# Mutating a nanobody against RNA polymerase III subunit RPC9

Our target was DNA-directed RNA polymerase III subunit RPC9 from Mamiellaceae: MKIKCSNEGLLCNFELLEILRERTHELGMTPLYPQPHDPFPTELQCYEMLLKTPARFQSIENVSAFITSVKPIALTSVECLKLINLKPMIDVEIHLLVEGCERRLAGEEVQDLLQLVANLL

Our starting nanobody, numbered sequentially along the chain, was: EVQLVESGGGLVQAGDSLRLSCTASGRRINALMIAWFRQAPGKEREFVSVIIPALGRTDYADSVRGRFSISADSAKNTVYLQMNSLKPEDTAVYYCAVSYVFDLEGADDPDSWDHWGQGTQVTVSS

Predicted structure:
Amino acid sequence: MKIKCSNEGLLCNFELLEILRERTHELGMTPLYPQPHDPFPTELQCYEMLLKTPARFQSIENVSAFITSVKPIALTSVECLKLINLKPMIDVEIHLLVEGCERRLAGEEVQDLLQLVANLL
Amino acid sequence: EVQLVESGGGLVQAGDSLRLSCTASGRRINALMIAWFRQAPGKEREFVSVIIPALGRTDYADSVRGRFSISADSAKNTVYLQMNSLKPEDTAVYYCAVSYVFDLEGADDPDSWDHWGQGTQVTVSS
């Protein structure tokens, strides 16, 4: 599955988690059957860290709907990726993630972003 | 805050079609869940249909399923209710409502909705 918002060479946490799930399946490794001296310990550590982020509960359907729904809002690809990765919950967090937010986004657009993040991510 | 303006109501004959519009301002419909309710004289408000434009998800009350169709036009920030094969029992004031939460469970409860329009009258004569 490919998420179009990040097609400038960047992956969101959800995309990386999906890649690691596919690689774990392909190599026959599962969380329920760990072996001592696992041949890819760094990859497993990355997988386990990603499971502690919002990416754990995201789906391709909802992330794709989020990307489509925010297209009318003037966000860069990196800003959209930050929203998906960090799941901000209050307007202050939007202002921190979107450079120059007060100049670029109307108050209504900030509220739309918060609602879309809460409902889709 | 979001404001809702319904339009398209009127007097029609049984069997006719009518399309209602709910235009939102202040917020984008892609960030909202939008429903139609109706209220006949002396009766409680009754759920008709719901749409979540961001997810393309819709649902209908059994009394209108197959006859009514809900849709959204994000460019016009408008939700439509296409009503076909109208019956005298469809006579009511039709209200558009919005919720900030994308939760279809309990959508038929009027108390689950955050904002309401003023309504548009639909009258279907025999």

Every structure and effect here came from computational prediction, with no experiment to confirm it.

## Round 1: R27V and F102H

We began with R27V and F102H, and the variant was predicted to bind far less strongly than the parent sequence. In CDR1, Arg27 had formed a salt bridge with target Asp112 and a hydrogen bond to the backbone of target Gln111. In CDR3, Phe102 had rested against target Asn119 and Leu120. The variant found no reliable pose, so losing the charge or making the ring polar could each have mattered.

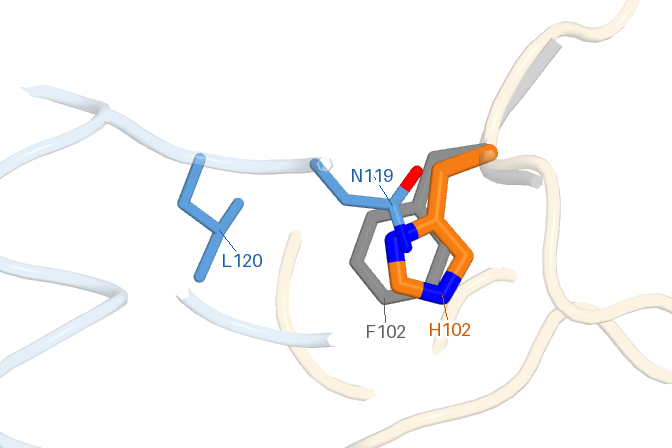
F102H overlaid on the parent's pose near target Asn119 and Leu120, with the old side chain gray, the new one orange and target residues blue. Dashes in these pictures mark polar contacts in a single prediction; only those that persist from model to model count as bonds in the text.

## Round 2: Y100L and F102E

For Y100L with F102E, the computed result was much weaker binding. Tyr100, also in CDR3, had leaned on target Gln115, its backbone hydrogen-bonded to target Asn119. Again no convincing pose emerged. Both aromatic rings were gone, and a carboxylate would plausibly be a poor neighbor for target Leu120.

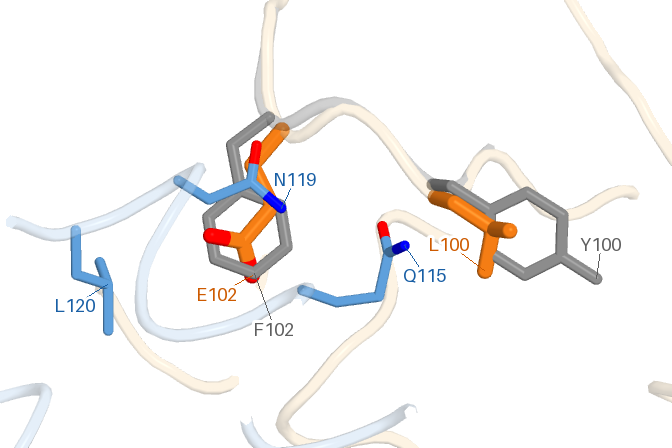
F102E and Y100L overlaid on the parent's pose, with target Gln115, Asn119 and Leu120.

## Round 3: R28S and D108P

Upon R28S and D108P, the complex was predicted to form more readily, and both mutations were carried forward. In CDR1, Ser28 kept the backbone hydrogen bond to target Asp112 while giving up arginine's packing there. Position 108 in CDR3 had no lasting target contact before or after. Proline may have stiffened that loop, but the contacts didn't explain the gain.

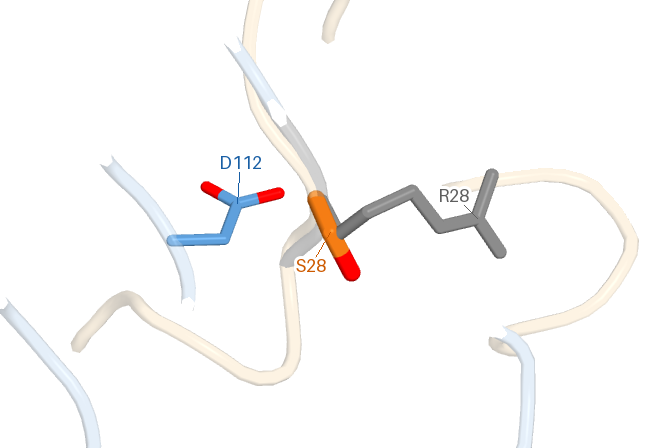
R28S beside target Asp112.

## Round 4: R57K and F102Y

When R57K and F102Y entered the parent sequence, predicted binding was essentially unchanged, and we kept the parent. In CDR2, Lys57 preserved arginine's salt bridge with target Glu61. Tyr102 matched phenylalanine, with a backbone hydrogen bond to target Asn119 and packing against Asn119 and Leu120. A positive charge and a six-membered ring apparently sufficed.

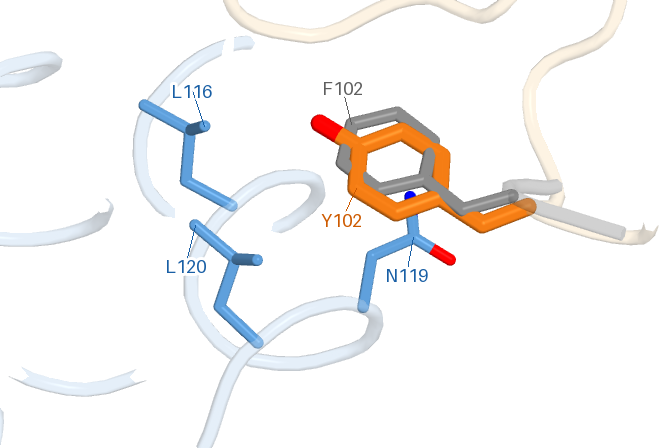
F102Y with target Leu116, Asn119 and Leu120.

## Round 5: N30L and F102A

Think of N30L with F102A as a predicted downgrade to binding. In CDR1, Asn30 had only brushed target Ser69, Pro72 and Leu116, whereas leucine settled against Ser69. Ala102 held on to target Asn119 but no longer reached Leu120. The nanobody's Ala54 picked up that leucine, though presumably a methyl group couldn't replace a ring.

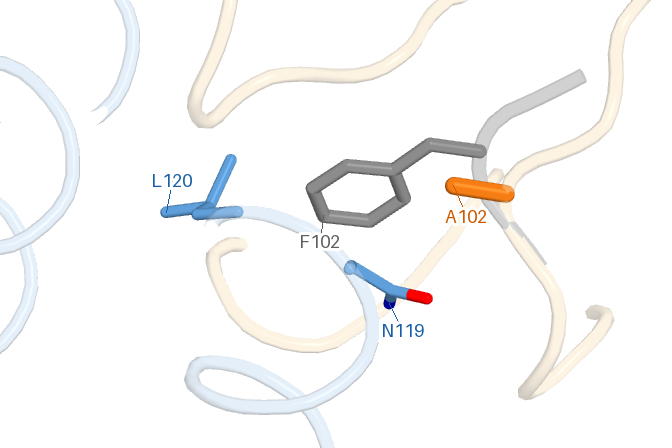
F102A with target Asn119 and Leu120.

## Round 6: R27E and L55M

Next came R27E with L55M, a variant expected to bind far less strongly than the parent sequence. No dependable pose was found. Glutamate put a negative charge where Arg27 had paired with target Asp112, making repulsion a likely cause. But methionine also replaced CDR2's Leu55, which had touched target Leu120, so the effects couldn't be separated.

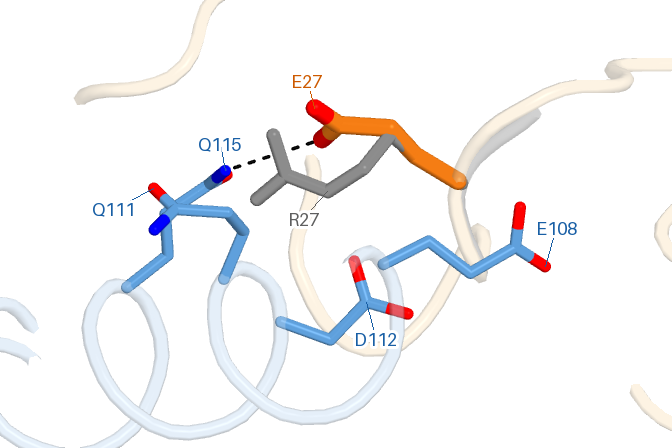
R27E with target Glu108, Gln111, Asp112 and Gln115.

## Round 7: L55F and F102W

The computation for L55F with F102W gave much weaker binding. Both original side chains had nestled against target Leu120, and both replacements were larger. Crowding was a reasonable guess, although the variant's placement was too uncertain to show it.

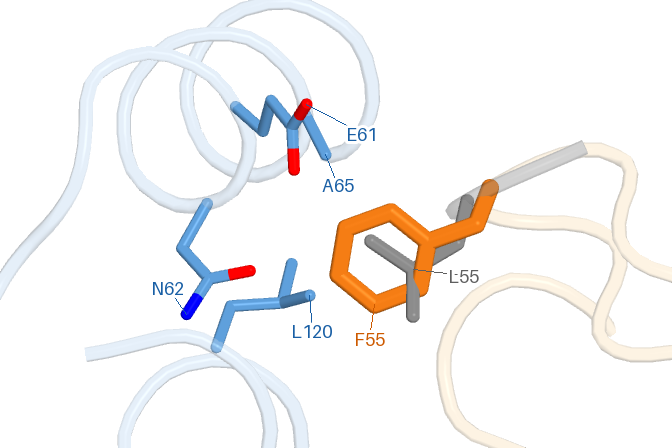
L55F with target Glu61, Asn62, Ala65 and Leu120.

## Round 8: N30W and F102N

With N30W and F102N, the modelled complex formed far less readily. Tryptophan brought bulk where Asn30 had skimmed target Ser69 and Pro72, while asparagine removed the hydrophobic ring beside target Leu120. Without a trustworthy pose, either could have been responsible.

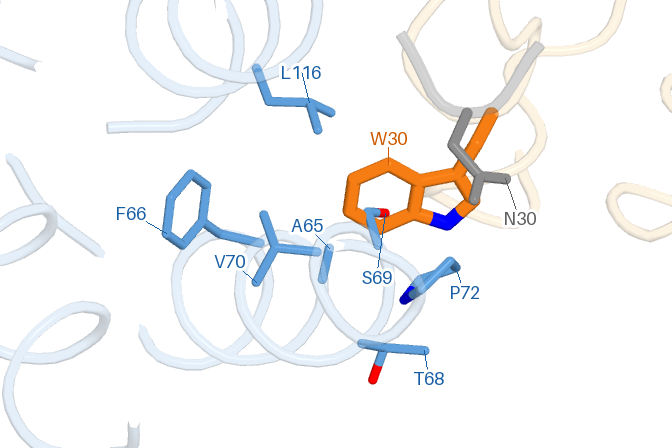
N30W overlaid on the parent's pose, with target Ala65, Phe66, Thr68, Ser69, Val70, Pro72 and Leu116.

## Round 9: A31K and Y100V

When A31K and Y100V were introduced, predicted binding was greatly weakened. In CDR1, Ala31 had sat against target Asp112, so you might expect lysine to make a salt bridge. Yet no credible pose appeared. Perhaps lysine lacked room, or valine was too short to cover target Gln115 as tyrosine had.

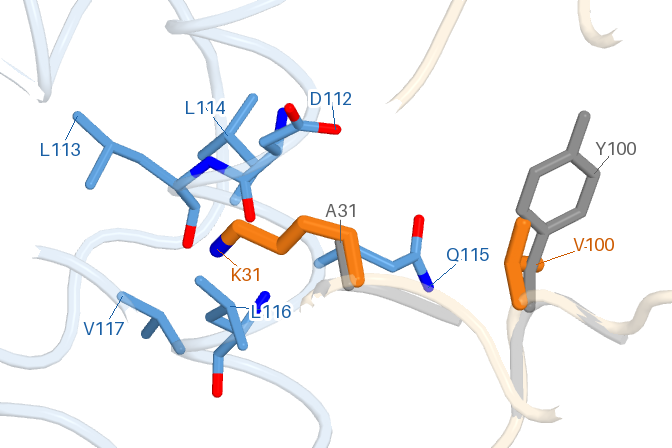
A31K and Y100V overlaid on the parent's pose, with target residues Asp112 through Val117.

## Round 10: A31I and V101A

A31I with V101A amounted to a predicted downgrade. Ile31 kept the contact with target Asp112 and added Leu116, and Leu55 gained target Asn62. However, Arg27 lost its hold on target Gln111, and Ser28 lost its hydrogen bond to target Asp112. Position 101 in CDR3 only grazed the target before and after, so the likelier explanation was that isoleucine displaced CDR1.

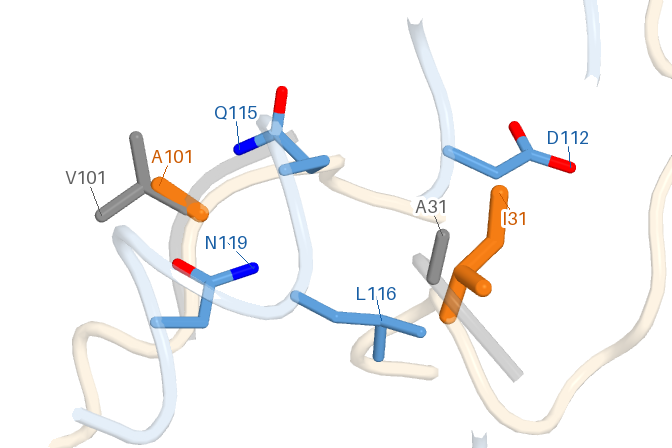
A31I and V101A with target Asp112, Gln115, Leu116 and Asn119.

## Round 11: N30L and V101K

We then assessed N30L with V101K, and the variant was predicted to bind more strongly, becoming the new parent sequence. Leu30 again lay against target Ser69, this time with Phe102 intact, and Leu55 gained contact with target Glu61. Lys101, like valine, hardly reached target Asn119. Firmer packing by Leu30 probably helped, though lysine's charge might also have suited this acidic surface.

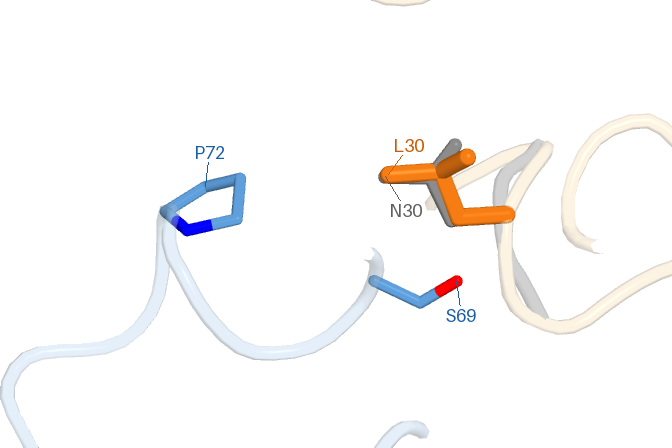
N30L with target Ser69 and Pro72.

## Round 12: S28R and F102S

Computed binding for S28R with F102S was much weaker, and no pose could be trusted. Arg28 had been compatible with a backbone hydrogen bond to target Asp112 in the starting design. Suspicion therefore fell mainly on Ser102, small and polar where a ring had covered target Leu120.

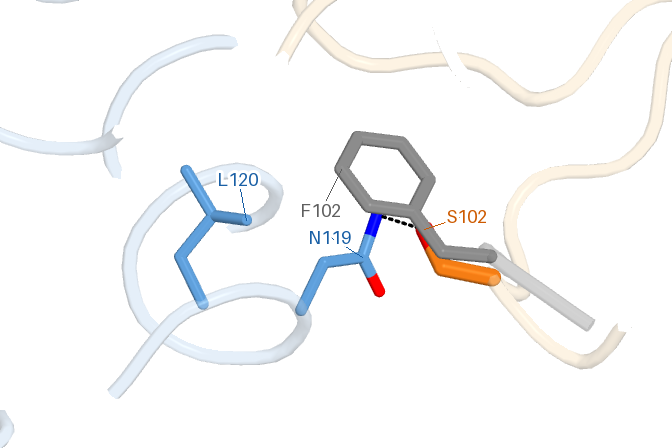
F102S overlooking target Asn119 and Leu120.

## Round 13: L30D and K101F

Upon L30D and K101F, the complex was predicted to form far less readily. Asp30 gave up leucine's packing against target Ser69, and Phe101 made only glancing contact with target Gln115 and Asn119. Ala31 gained target Leu116, while Leu55 lost target Glu61. Placing a carboxylate near a largely nonpolar patch was a plausible cost.

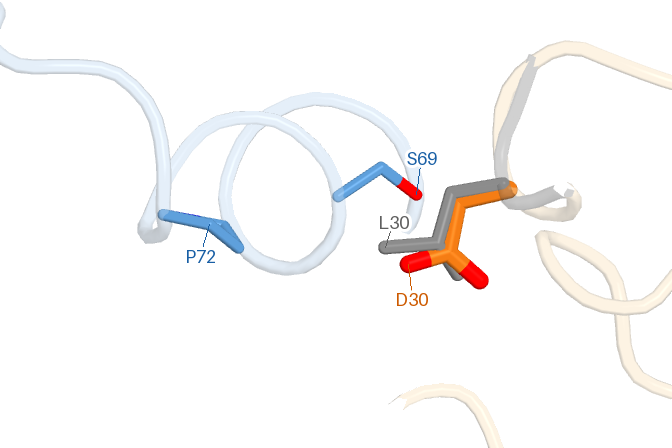
L30D with target Ser69 and Pro72.

## Round 14: G26K and K101H

When G26K and K101H went into the parent sequence, predicted binding stayed about the same, so neither was kept. Like glycine, Lys26 in CDR1 scarcely met target Glu108, and no salt bridge formed. His101 remained at the fringe of target Asn119. Leu55 again lost target Glu61, suggesting that this contact mattered little.

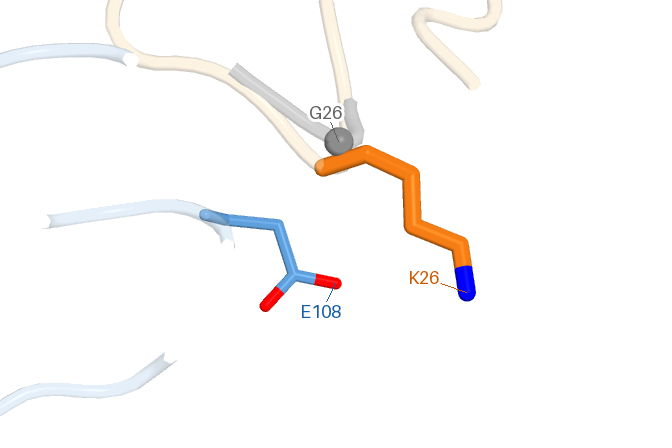
G26K near target Glu108.

## Round 15: A31H and F102Y

Think of A31H with F102Y as a large predicted downgrade. Tyr102 retained phenylalanine's contacts, as in round 4. His31 echoed isoleucine: it added target Leu116, and Leu55 gained target Asn62, but Arg27 let go of target Gln111 and Ser28's hydrogen bond to target Asp112 broke. That repetition pointed to bulk at position 31.

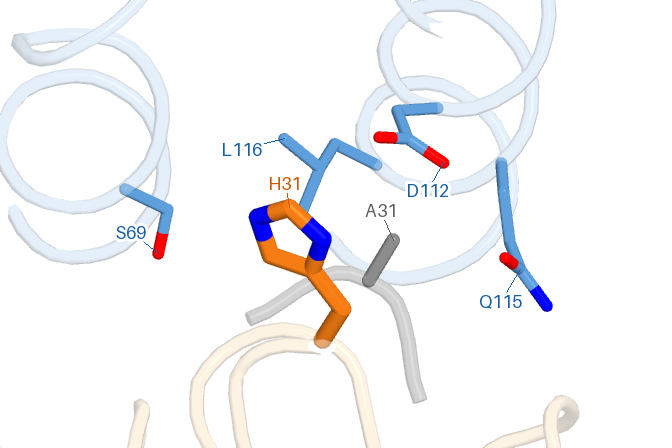
A31H with target Ser69, Asp112, Gln115 and Leu116.

## Round 16: L55F and Y100T

Pairing L55F with Y100T gave a variant expected to bind far less strongly than the parent sequence, with no reliable pose. Leu55 had fitted against target Glu61 and Leu120. Tyr100 had covered target Gln115, with backbone hydrogen bonds to Gln115 and Asn119. Phenylalanine may have been too large, threonine too small, or both.

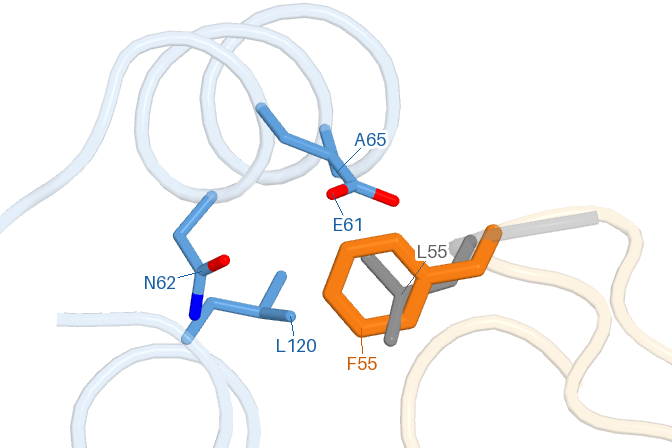
L55F beside target Glu61, Asn62, Ala65 and Leu120.

## The resulting design

The best design came from round 11 and carried R28S, N30L, V101K and D108P. It was predicted to bind far better than the starting nanobody, with moderate confidence in the modelled interface.

Its sequence was: EVQLVESGGGLVQAGDSLRLSCTASGRSILALMIAWFRQAPGKEREFVSVIIPALGRTDYADSVRGRFSISADSAKNTVYLQMNSLKPEDTAVYYCAVSYKFDLEGAPDPDSWDHWGQGTQVTVSS

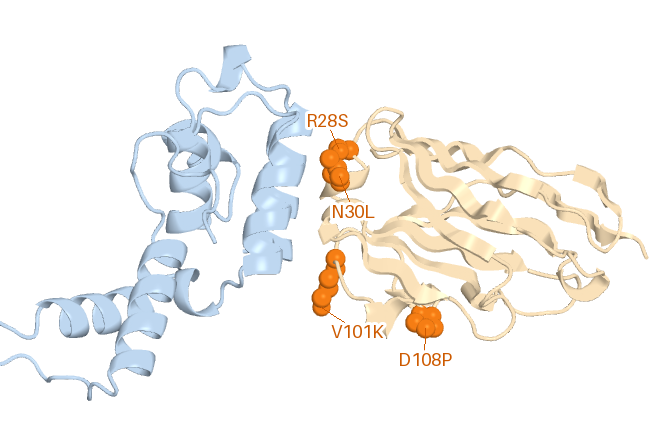
The whole final complex, with the target pale blue, the nanobody pale orange and side chains differing from the start as orange spheres.

## What this target wants from a binder

Because mutations came in pairs, each preference is an inference. The predictions favored positive charges opposite the target's acidic helical residues: Arg27 facing Asp112, and arginine or lysine at 57 facing Glu61. Elsewhere in CDR1, they favored Ser28 bonding through its backbone to target Asp112, Leu30 against target Ser69, and a small Ala31.

Around target Gln115, Asn119 and Leu120, they favored Leu55, Tyr100, and phenylalanine or tyrosine at 102, with the CDR3 backbone supplying hydrogen bonds. Lysine or histidine seemed acceptable at the peripheral position 101, and Pro108 was retained without a steady target contact.

The predictions argued against losing the charge at 27, placing aspartate or tryptophan at 30, enlarging 31, replacing Leu55 or Tyr100, or giving 102 anything tried other than phenylalanine or tyrosine.